# Binder design against a Knr4/Smi1-like domain

The target is the Knr4/Smi1-like domain-containing protein from *Paenibacillus periandrae*.

Target sequence: MNIVWNFSGEMITREEVIELEKKLNVKFPEDYVSQILDNNGGIPDPSQLDFNGRKSKTLGELFCINDIGSANVYKKYKSSRDVLPMSIIPIAADAGGNYYCFDYINGAVPSIVYWNHDECYPADDVTPEQLKTKPLEVWQREAITPVCNTFTELLQMLY

Starting binder, an 85-residue minibinder: NYRIEKLKDFADRYKSGKDLEKVLKEIVEFAEYEAKYYPKQAKNYQVIADKAQKILDEGVDEELSYFLIMILEKQVRILERELAQ

The two are predicted to dock like this:
């Protein structure tokens, strides 16, 4: 797989990755970390992918690891608490305001999922009657679609 | 800064939905020029030119339109960060 990263920001250090991992209480996969050290905030070329019946989607910018601007992993995680379960950490945008995320629901090694903001149930929109049928987390997962198992696989899907 | 202003203007005009073919042609012309004469950012400008040209060739597509807007705005942020340093 030969990915060209464009629009990258500043290079980051493993210490900055470790700081974020501590804040989020997770360990990021090495295949992701190895890419983002030199490609923090980058956009891959090629950038299109298909998954789970969705065609011509885009993998847009990787959220920055360091605490810069509004498009960083920590700020996206903190701002998404109303719409995403705690086990899901956004790591990249598509162009339409949707996210590619690590999903830690099954343990320390995450899979990759896609969150669609048009299909989401913000916590304030889930009624008491709806909560009687399913917990909030299950409602939040209605907007989540599996993509693949690893960051390397995600990049291999690009065309 | 001239480049920052142009890129913001392109993004705003494209989002407006008015005269899309005209703004896309202007984006291609601008980005190809910058790619040729601004080697530090040439790869980014070539991607911008290529995506705008793809929309011209194939017609407006919602996903490609959002992607074009995203990369125009990302390039603005890159240039603003460089200017601040």
């Amino acid at each position: 797989m030969n990915i060209v990263w464009n629009f990258s920001g500043e290079m980051i250090t493993r210490e900055e990755v470790i700081e974020l991992e501590k804040k989020l209480n997770v360990k990021f996969p090495e295949d992701y970390v190895s890419q983002i050290l030199d490609n923090n905030g980058g956009i891959p070329d090629p950038s299109q992918l298909d998954f789970n019946g969705r065609k011509s989607k885009t993998l847009g910018e990787l959220f920055c690891i360091n605490d810069i601007g509004s498009a960083n992993v920590y700020k996206k995680y903190k701002s998404s608490r109303d719409v995403l379960p705690m086990s899901i950490i956004p790591i990249a945008a598509d162009a339409g305001g949707n996210y590619y995320c690590f999903d830690y629901i099954n343990g320390a090694v995450p899979s990759i999922v896609y969150w669609n903001h048009d299909e989401c149930y913000p916590a304030d929109d889930v009624t008491p009657e709806q909560l009687k049928t399913k917990p909030l987390e299950v409602w939040q997962r209605e907007a989540i679609t599996p993509v693949c198992n690893t960051f390397t696989e995600l990049l291999q899907m690009l065309y | 800064n001239y480049r920052i202003e142009k890129l913001k203007d392109f993004a705003d005009r494209y989002k407006s939905g008015k005269d899309l073919e005209k703004v896309l042609k202007e984006i291609v012309e601008f980005a190809e020029y910058e790619a040729k004469y601004y080697p530090k950012q040439a790869k980014n400008y070539q991607v911008i030119a290529d995506k705008a040209q793809k929309i011209l060739d194939e017609g407006v597509d919602e996903e490609l339109s959002y992607f074009l807007i995203m990369i125009l705005e990302k390039q603005v942020r890159i240039l603003e960060r460089e200017l601040a340093q």

Every structure here is a computed model, and every statement about better or worse binding is a prediction, not a measurement.

## 1. K51Y

The first variant changed K51, on the binder's helix 3, to tyrosine. It ranked worse than the starting design, which stayed the running best. K51 had only a marginal contact with the target's S47. Y51 kept that and added an equally marginal one with the target's D45. The larger aromatic ring therefore gained almost nothing in contact. One likely factor is charge: lysine is positive and suits a neighborhood containing the acidic D45, whereas tyrosine is neutral.

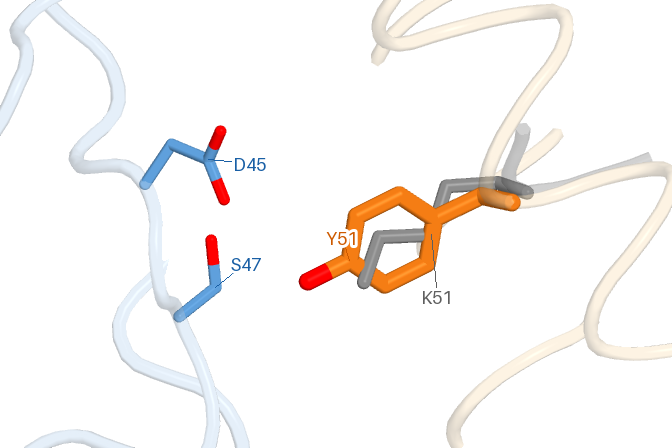
Close-up of K51Y, with the old side chain in gray, the new one in orange, and the target's D45 and S47 in blue. Only one of the repeated predictions is pictured each time, with dashes for its possible hydrogen bonds; the discussion ignores those that don't recur across predictions.

## 2. E63L, Y66F and I71T

This variant made three changes on the binder's helix 4: E63L, Y66F and I71T. It ranked far worse, and the starting design was kept. E63 had formed a salt bridge with the target's K57 and hydrogen bonds to T58, through both that residue's side chain and its backbone. L63 could only make nonpolar contact with T58 and Q48. F66 still touched A95 but moved from G96 to D94, and T71 stayed against F7. Elsewhere, the binder's N44 lost its hydrogen bond to the backbone of F7. The loss of E63's charge pairing probably hurt, since leucine cannot replace it, but the three changes were not separated.

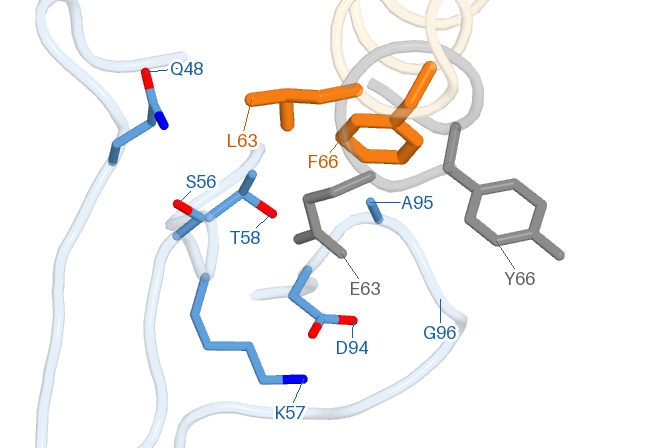
Close-up of E63L and Y66F, with the target's Q48, K57, T58, D94, A95 and G96 among the residues drawn.

## 3. Y66L, F67T and Q75V

Three helix 4 positions changed together here: Y66L, F67T and Q75V. The variant ranked worse, leaving the starting design in place. F67 had been in contact with the target's I43, S47, T58 and A95, and T67 kept only faint contact with T58 and A95. L66 held on to A95 but lost G96, while V75 stayed against F7 as Q75 had. N44 and E63 each lost a hydrogen bond to the target's backbone, and I48 lost its contact with F7. Threonine is much smaller than phenylalanine, so the lost contact area at position 67 is a plausible cause, though not an isolated one.

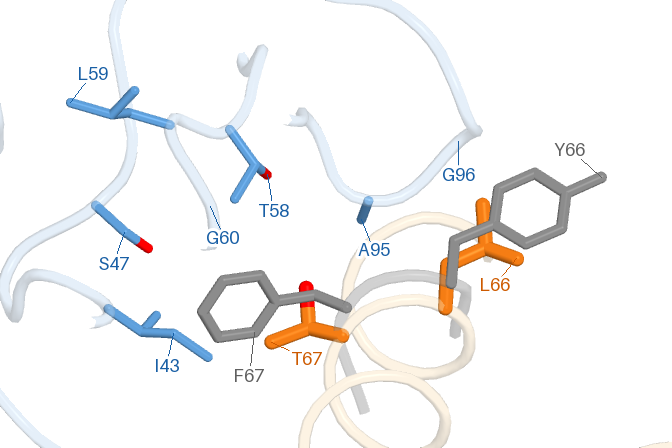
Close-up of F67T and Y66L, with the target's I43, S47, T58, A95 and G96 among the residues drawn.

## 4. K43Q

K43, on the binder's helix 3, became glutamine. The variant ranked level with the starting design, which remained the running best. K43 had lightly touched the target's V4, W5 and N6, and Q43 touched only N6, just as lightly. The lysine's charge had no acidic partner among these residues, which may be why removing it cost nothing noticeable.

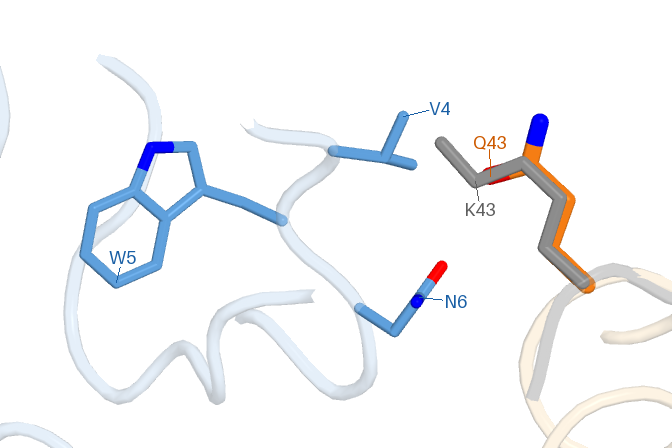
Close-up of K43Q, with the target's V4, W5 and N6 drawn.

## 5. Y66L

This variant made a single change on helix 4, Y66L. It ranked better than the starting design and became the running best. Y66 had rested against the target's A95 and G96, and L66 kept A95 but gave up G96. That list, one contact shorter, does not explain the gain. A tentative reading is that a compact, fully nonpolar side chain suits the small A95 better than a ring carrying a hydroxyl. The result also clarifies the third variant: its poor ranking probably came from F67T, Q75V or the combination, not from Y66L by itself.

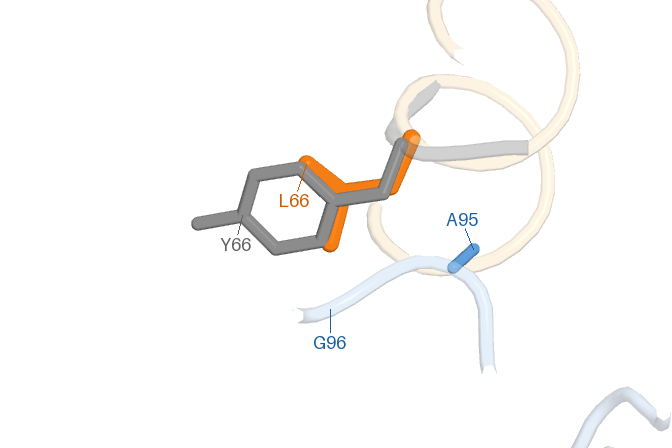
Close-up of Y66L, with the target's A95 and G96 drawn.

## 6. V47I, K74I and I78W

Built on the Y66L design, this variant combined V47I on helix 3 with K74I and I78W on helix 4. It ranked far worse, so the running best did not change. K74 had paired with the target's E61 in a salt bridge and hydrogen-bonded to the backbone of G41, while its chain lay against F7 and I43. I74 kept the nonpolar contacts but lost both polar ones. I47 and W78 touched the same target residues as the side chains they replaced. N44 lost its hydrogen bond to the backbone of F7, and I48 lost contact with F7, although K43 gained a hydrogen bond to N6. Leaving the acidic E61 without its lysine partner is a reasonable suspect, but the larger side chains at 47 and 78 may have contributed.

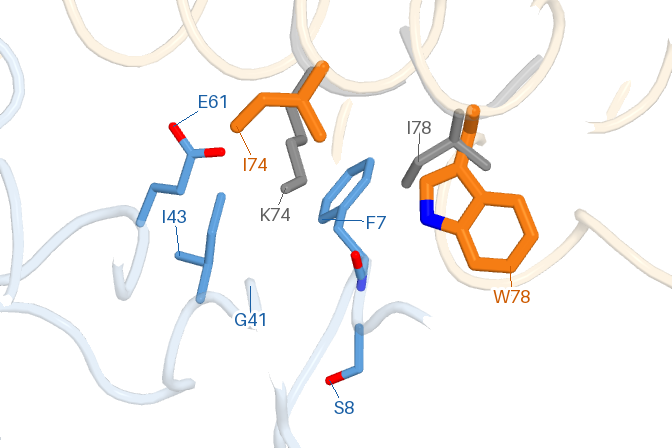
Close-up of K74I and I78W, with the target's F7, G41, I43 and E61 among the residues drawn.

## 7. K43Q, S65N and M70Q

This variant paired K43Q on helix 3 with S65N and M70Q on helix 4. It ranked better, and all three changes were carried forward in the new running best. M70 had made nonpolar contact with the target's I43 and G60. Q70 instead hydrogen-bonded to the backbone of E61, D94 and A95. K43 had hydrogen-bonded to the backbone of W5, and Q43 kept only light contact with V4 and N6. Position 65 had no steady target contact before or after. E63 gained contact with K57 and A95. Glutamine's polar amide can satisfy backbone groups that methionine cannot, so M70Q is the likeliest source of the gain, but it was never tested alone.

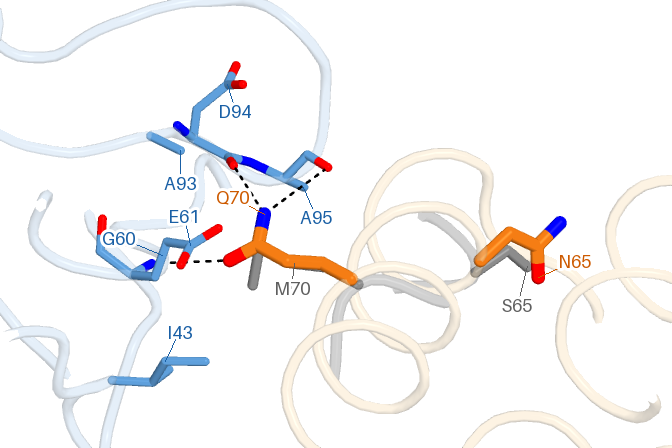
Close-up of M70Q and S65N, with the target's I43, G60, E61, D94 and A95 among the residues drawn.

## 8. F67H, I78L and L83A

Three helix 4 changes were combined: F67H, I78L and L83A. The variant ranked worse than the running best, which was retained. F67 had reached the target's I43, S47 and T58, whereas H67 touched T58 and G60. L78 stayed against F7 like the isoleucine before it, and position 83 had no steady target contact in either form. Q70 lost its hydrogen bond to the backbone of E61, and E63 lost contact with A95. Histidine is smaller and more polar than phenylalanine, which probably makes it a weaker match for I43, but this combination cannot show how much each change mattered.

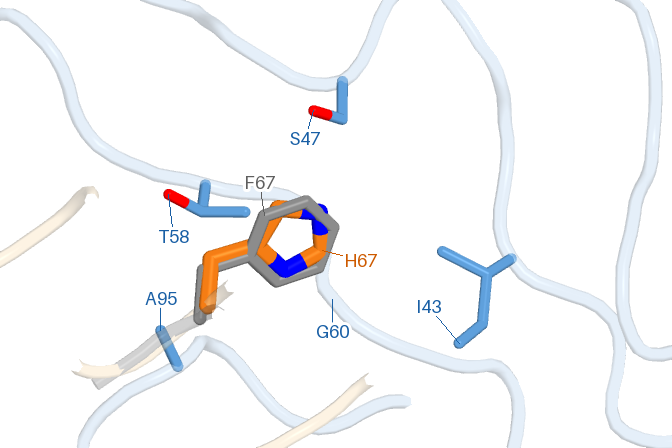
Close-up of F67H from the combined variant, with the target's I43, S47, T58, G60 and A95 drawn.

## 9. F67H

Here F67H was made alone. It ranked far worse, and the running best stood. H67 kept contact with the target's T58 but lost I43 and S47. Q70 again lost its hydrogen bond to the backbone of E61, and E63 again lost A95. K51 gained a salt bridge with D45, which did not make up for the rest. With no other change present, the drop can be assigned to position 67, and the loss of a large nonpolar ring next to I43 is the likely reason. The contacts do not clearly show why the combined variant fell less far.

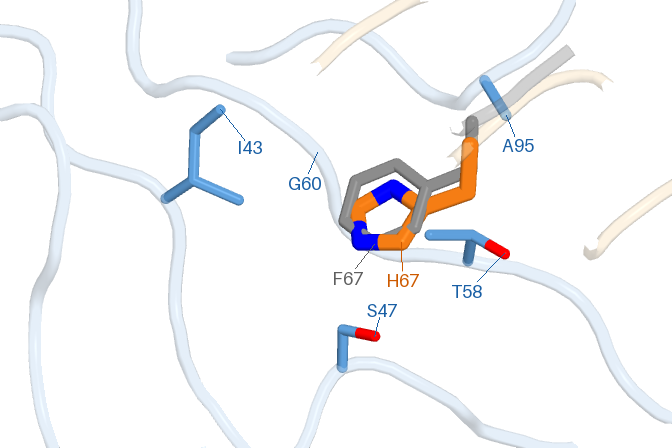
Close-up of F67H as a single change, with the target's I43, S47, T58, G60 and A95 drawn.

## 10. I71M

I71, on helix 4, was replaced by methionine. The variant ranked level with the running best, which was not replaced. Both side chains lay against the target's F7. Both are nonpolar and similar in bulk, which probably explains why the swap made little difference.

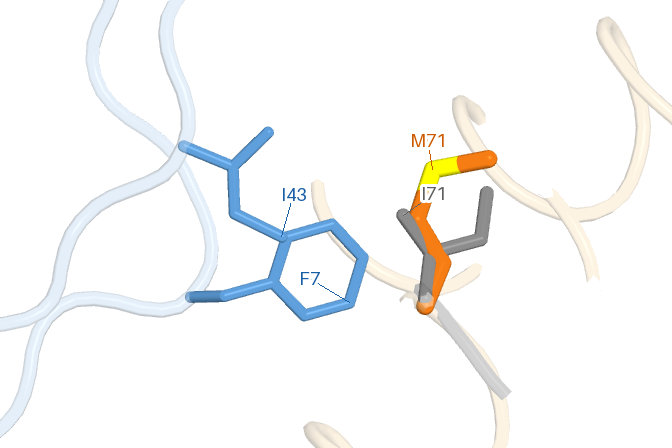
Close-up of I71M, with the target's F7 and I43 drawn.

## 11. K6M

This variant changed K6, on the binder's helix 1, to methionine. It ranked about equal to the running best, and the lysine stayed. Neither side chain had a steady contact with the target, so a neutral result is unsurprising.

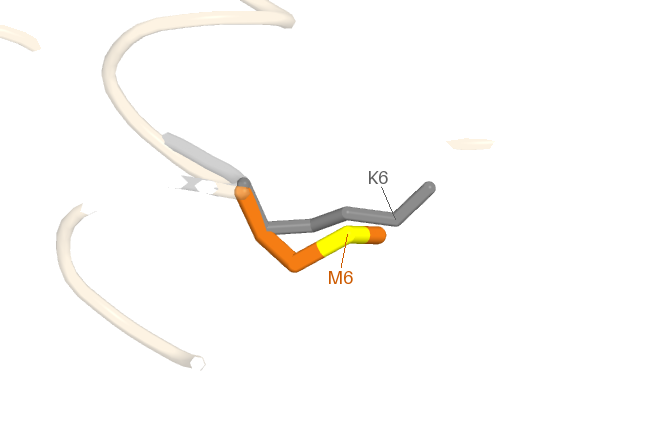
Close-up of K6M, where no target residue is close enough to be drawn.

## 12. I48L, F67L and R77K

I48L on helix 3 was combined with F67L and R77K on helix 4. The variant ranked far worse and was set aside. All three positions lost contact: L48 no longer touched the target's F7, L67 had only faint contacts where F67 had rested firmly against I43, S47 and T58, and K77 lost the salt bridge that R77 had made with E61. Q70 also lost its hydrogen bond to the backbone of D94. New contacts, including a K51 salt bridge with D45, did not compensate. Leucine lacks phenylalanine's broad ring, which may account for part of the drop, but the three changes cannot be separated.

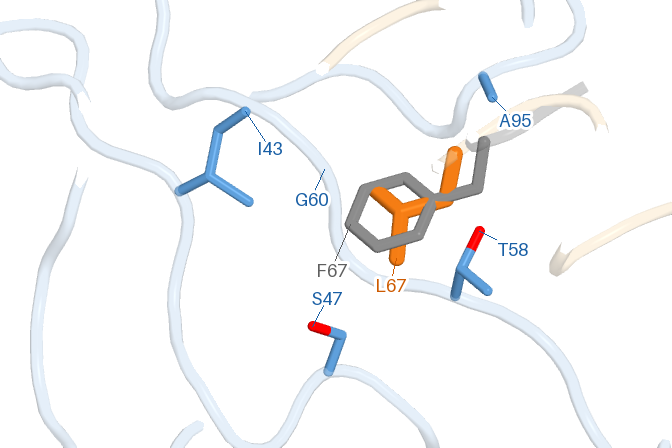
Close-up of F67L, with the target's I43, S47, T58, G60 and A95 drawn.

## 13. D9S

D9, on helix 1, became serine. The variant ranked much the same as the running best, which was kept. Position 9 had no steady target contact with either residue, so losing the negative charge there had no visible effect on the interface.

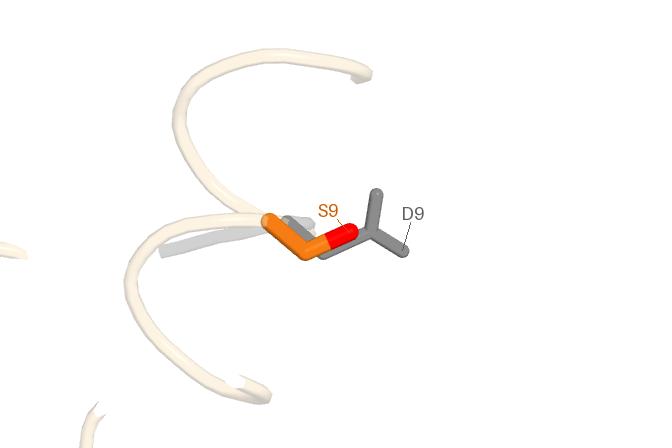
Close-up of D9S, where no target residue is close enough to be drawn.

## 14. R81H

R81, on helix 4, was changed to histidine. The variant ranked level with the running best, and the arginine remained. R81 had formed a salt bridge with the target's E10 and lain against I68, while H81 only brushed E10. The contacts alone would suggest a loss, so this salt bridge may add little to the predicted binding.

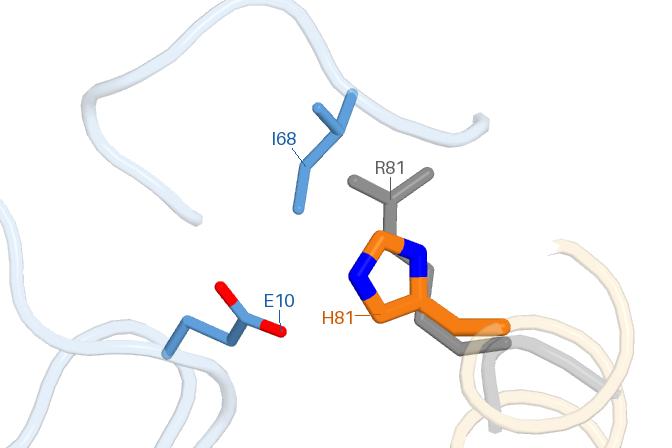
Close-up of R81H, with the target's E10 and I68 drawn.

## 15. V47Q, L66M and Q70F

This variant joined V47Q on helix 3 to L66M and Q70F on helix 4. It ranked worse, and the running best was unchanged. Q47 gave up V47's contact with the target's F7 for hydrogen bonds to N6 and the backbone of P44. M66 moved from A95 to G96. F70 lay against I43, G60, E61 and A95 but lost all three of Q70's backbone hydrogen bonds. R77 also lost its salt bridge with E61. Phenylalanine's side chain cannot form those hydrogen bonds, which plausibly hurt, though the other two changes may share the blame.

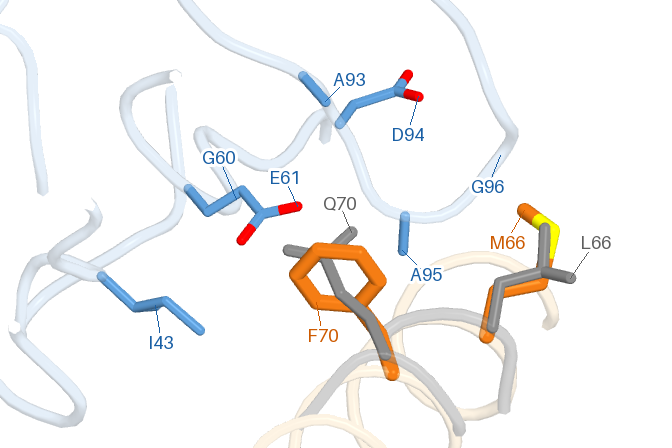
Close-up of Q70F and L66M, with the target's I43, G60, E61, D94, A95 and G96 among the residues drawn.

## The final design

The best design overall was the seventh variant, which carries K43Q, S65N, Y66L and M70Q. It ranked far better than the starting design, and its modelled interface is confident.

Final binder sequence: NYRIEKLKDFADRYKSGKDLEKVLKEIVEFAEYEAKYYPKQAQNYQVIADKAQKILDEGVDEELNLFLIQILEKQVRILERELAQ

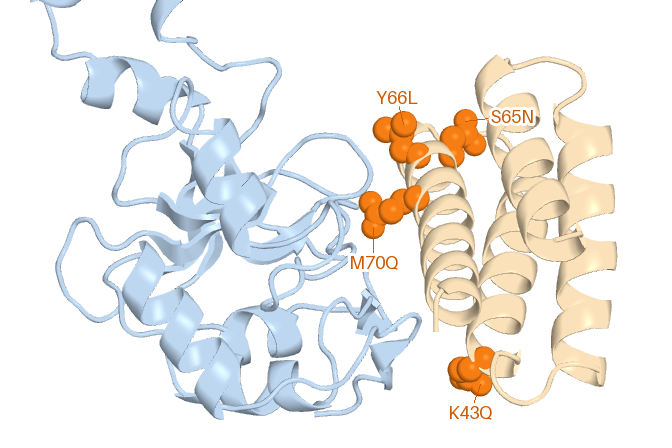
The whole final complex, with the target in pale blue, the binder in pale orange, and the side chains that differ from the start shown as orange spheres.

## What this target wants from a binder

The predictions favor a binder that presents helices 3 and 4, with helix 4 carrying most of the contacts.

The clearest requirement is phenylalanine at position 67, against the target's I43, S47 and T58. Histidine alone ranked far worse there, and threonine and leucine appeared only in variants that lost ground. At position 66, leucine against A95 ranked better than tyrosine in a direct comparison.

At position 70, the predictions favor a polar side chain such as glutamine that can hydrogen-bond to the backbone of E61, D94 and A95. The support is good but indirect, because both changes there came with others.

Charge should match the target: an acid at 63 for K57, and bases at 74 and 77 for E61. Variants that lost these residues, or swapped R77 for lysine, ranked far worse, though always alongside other changes. Not every salt bridge matters equally, as R81H showed.

The target's F7 is best met by nonpolar side chains at 47, 48, 71 and 78, with N44 bonding to its backbone. Isoleucine and methionine were interchangeable at 71.

The predictions advise against shrinking or polarizing position 67, trading the charged residues at 63 and 74 for nonpolar ones, and placing tyrosine at 51. Positions 6 and 9, which lie away from the target, offer little to gain from the changes tried.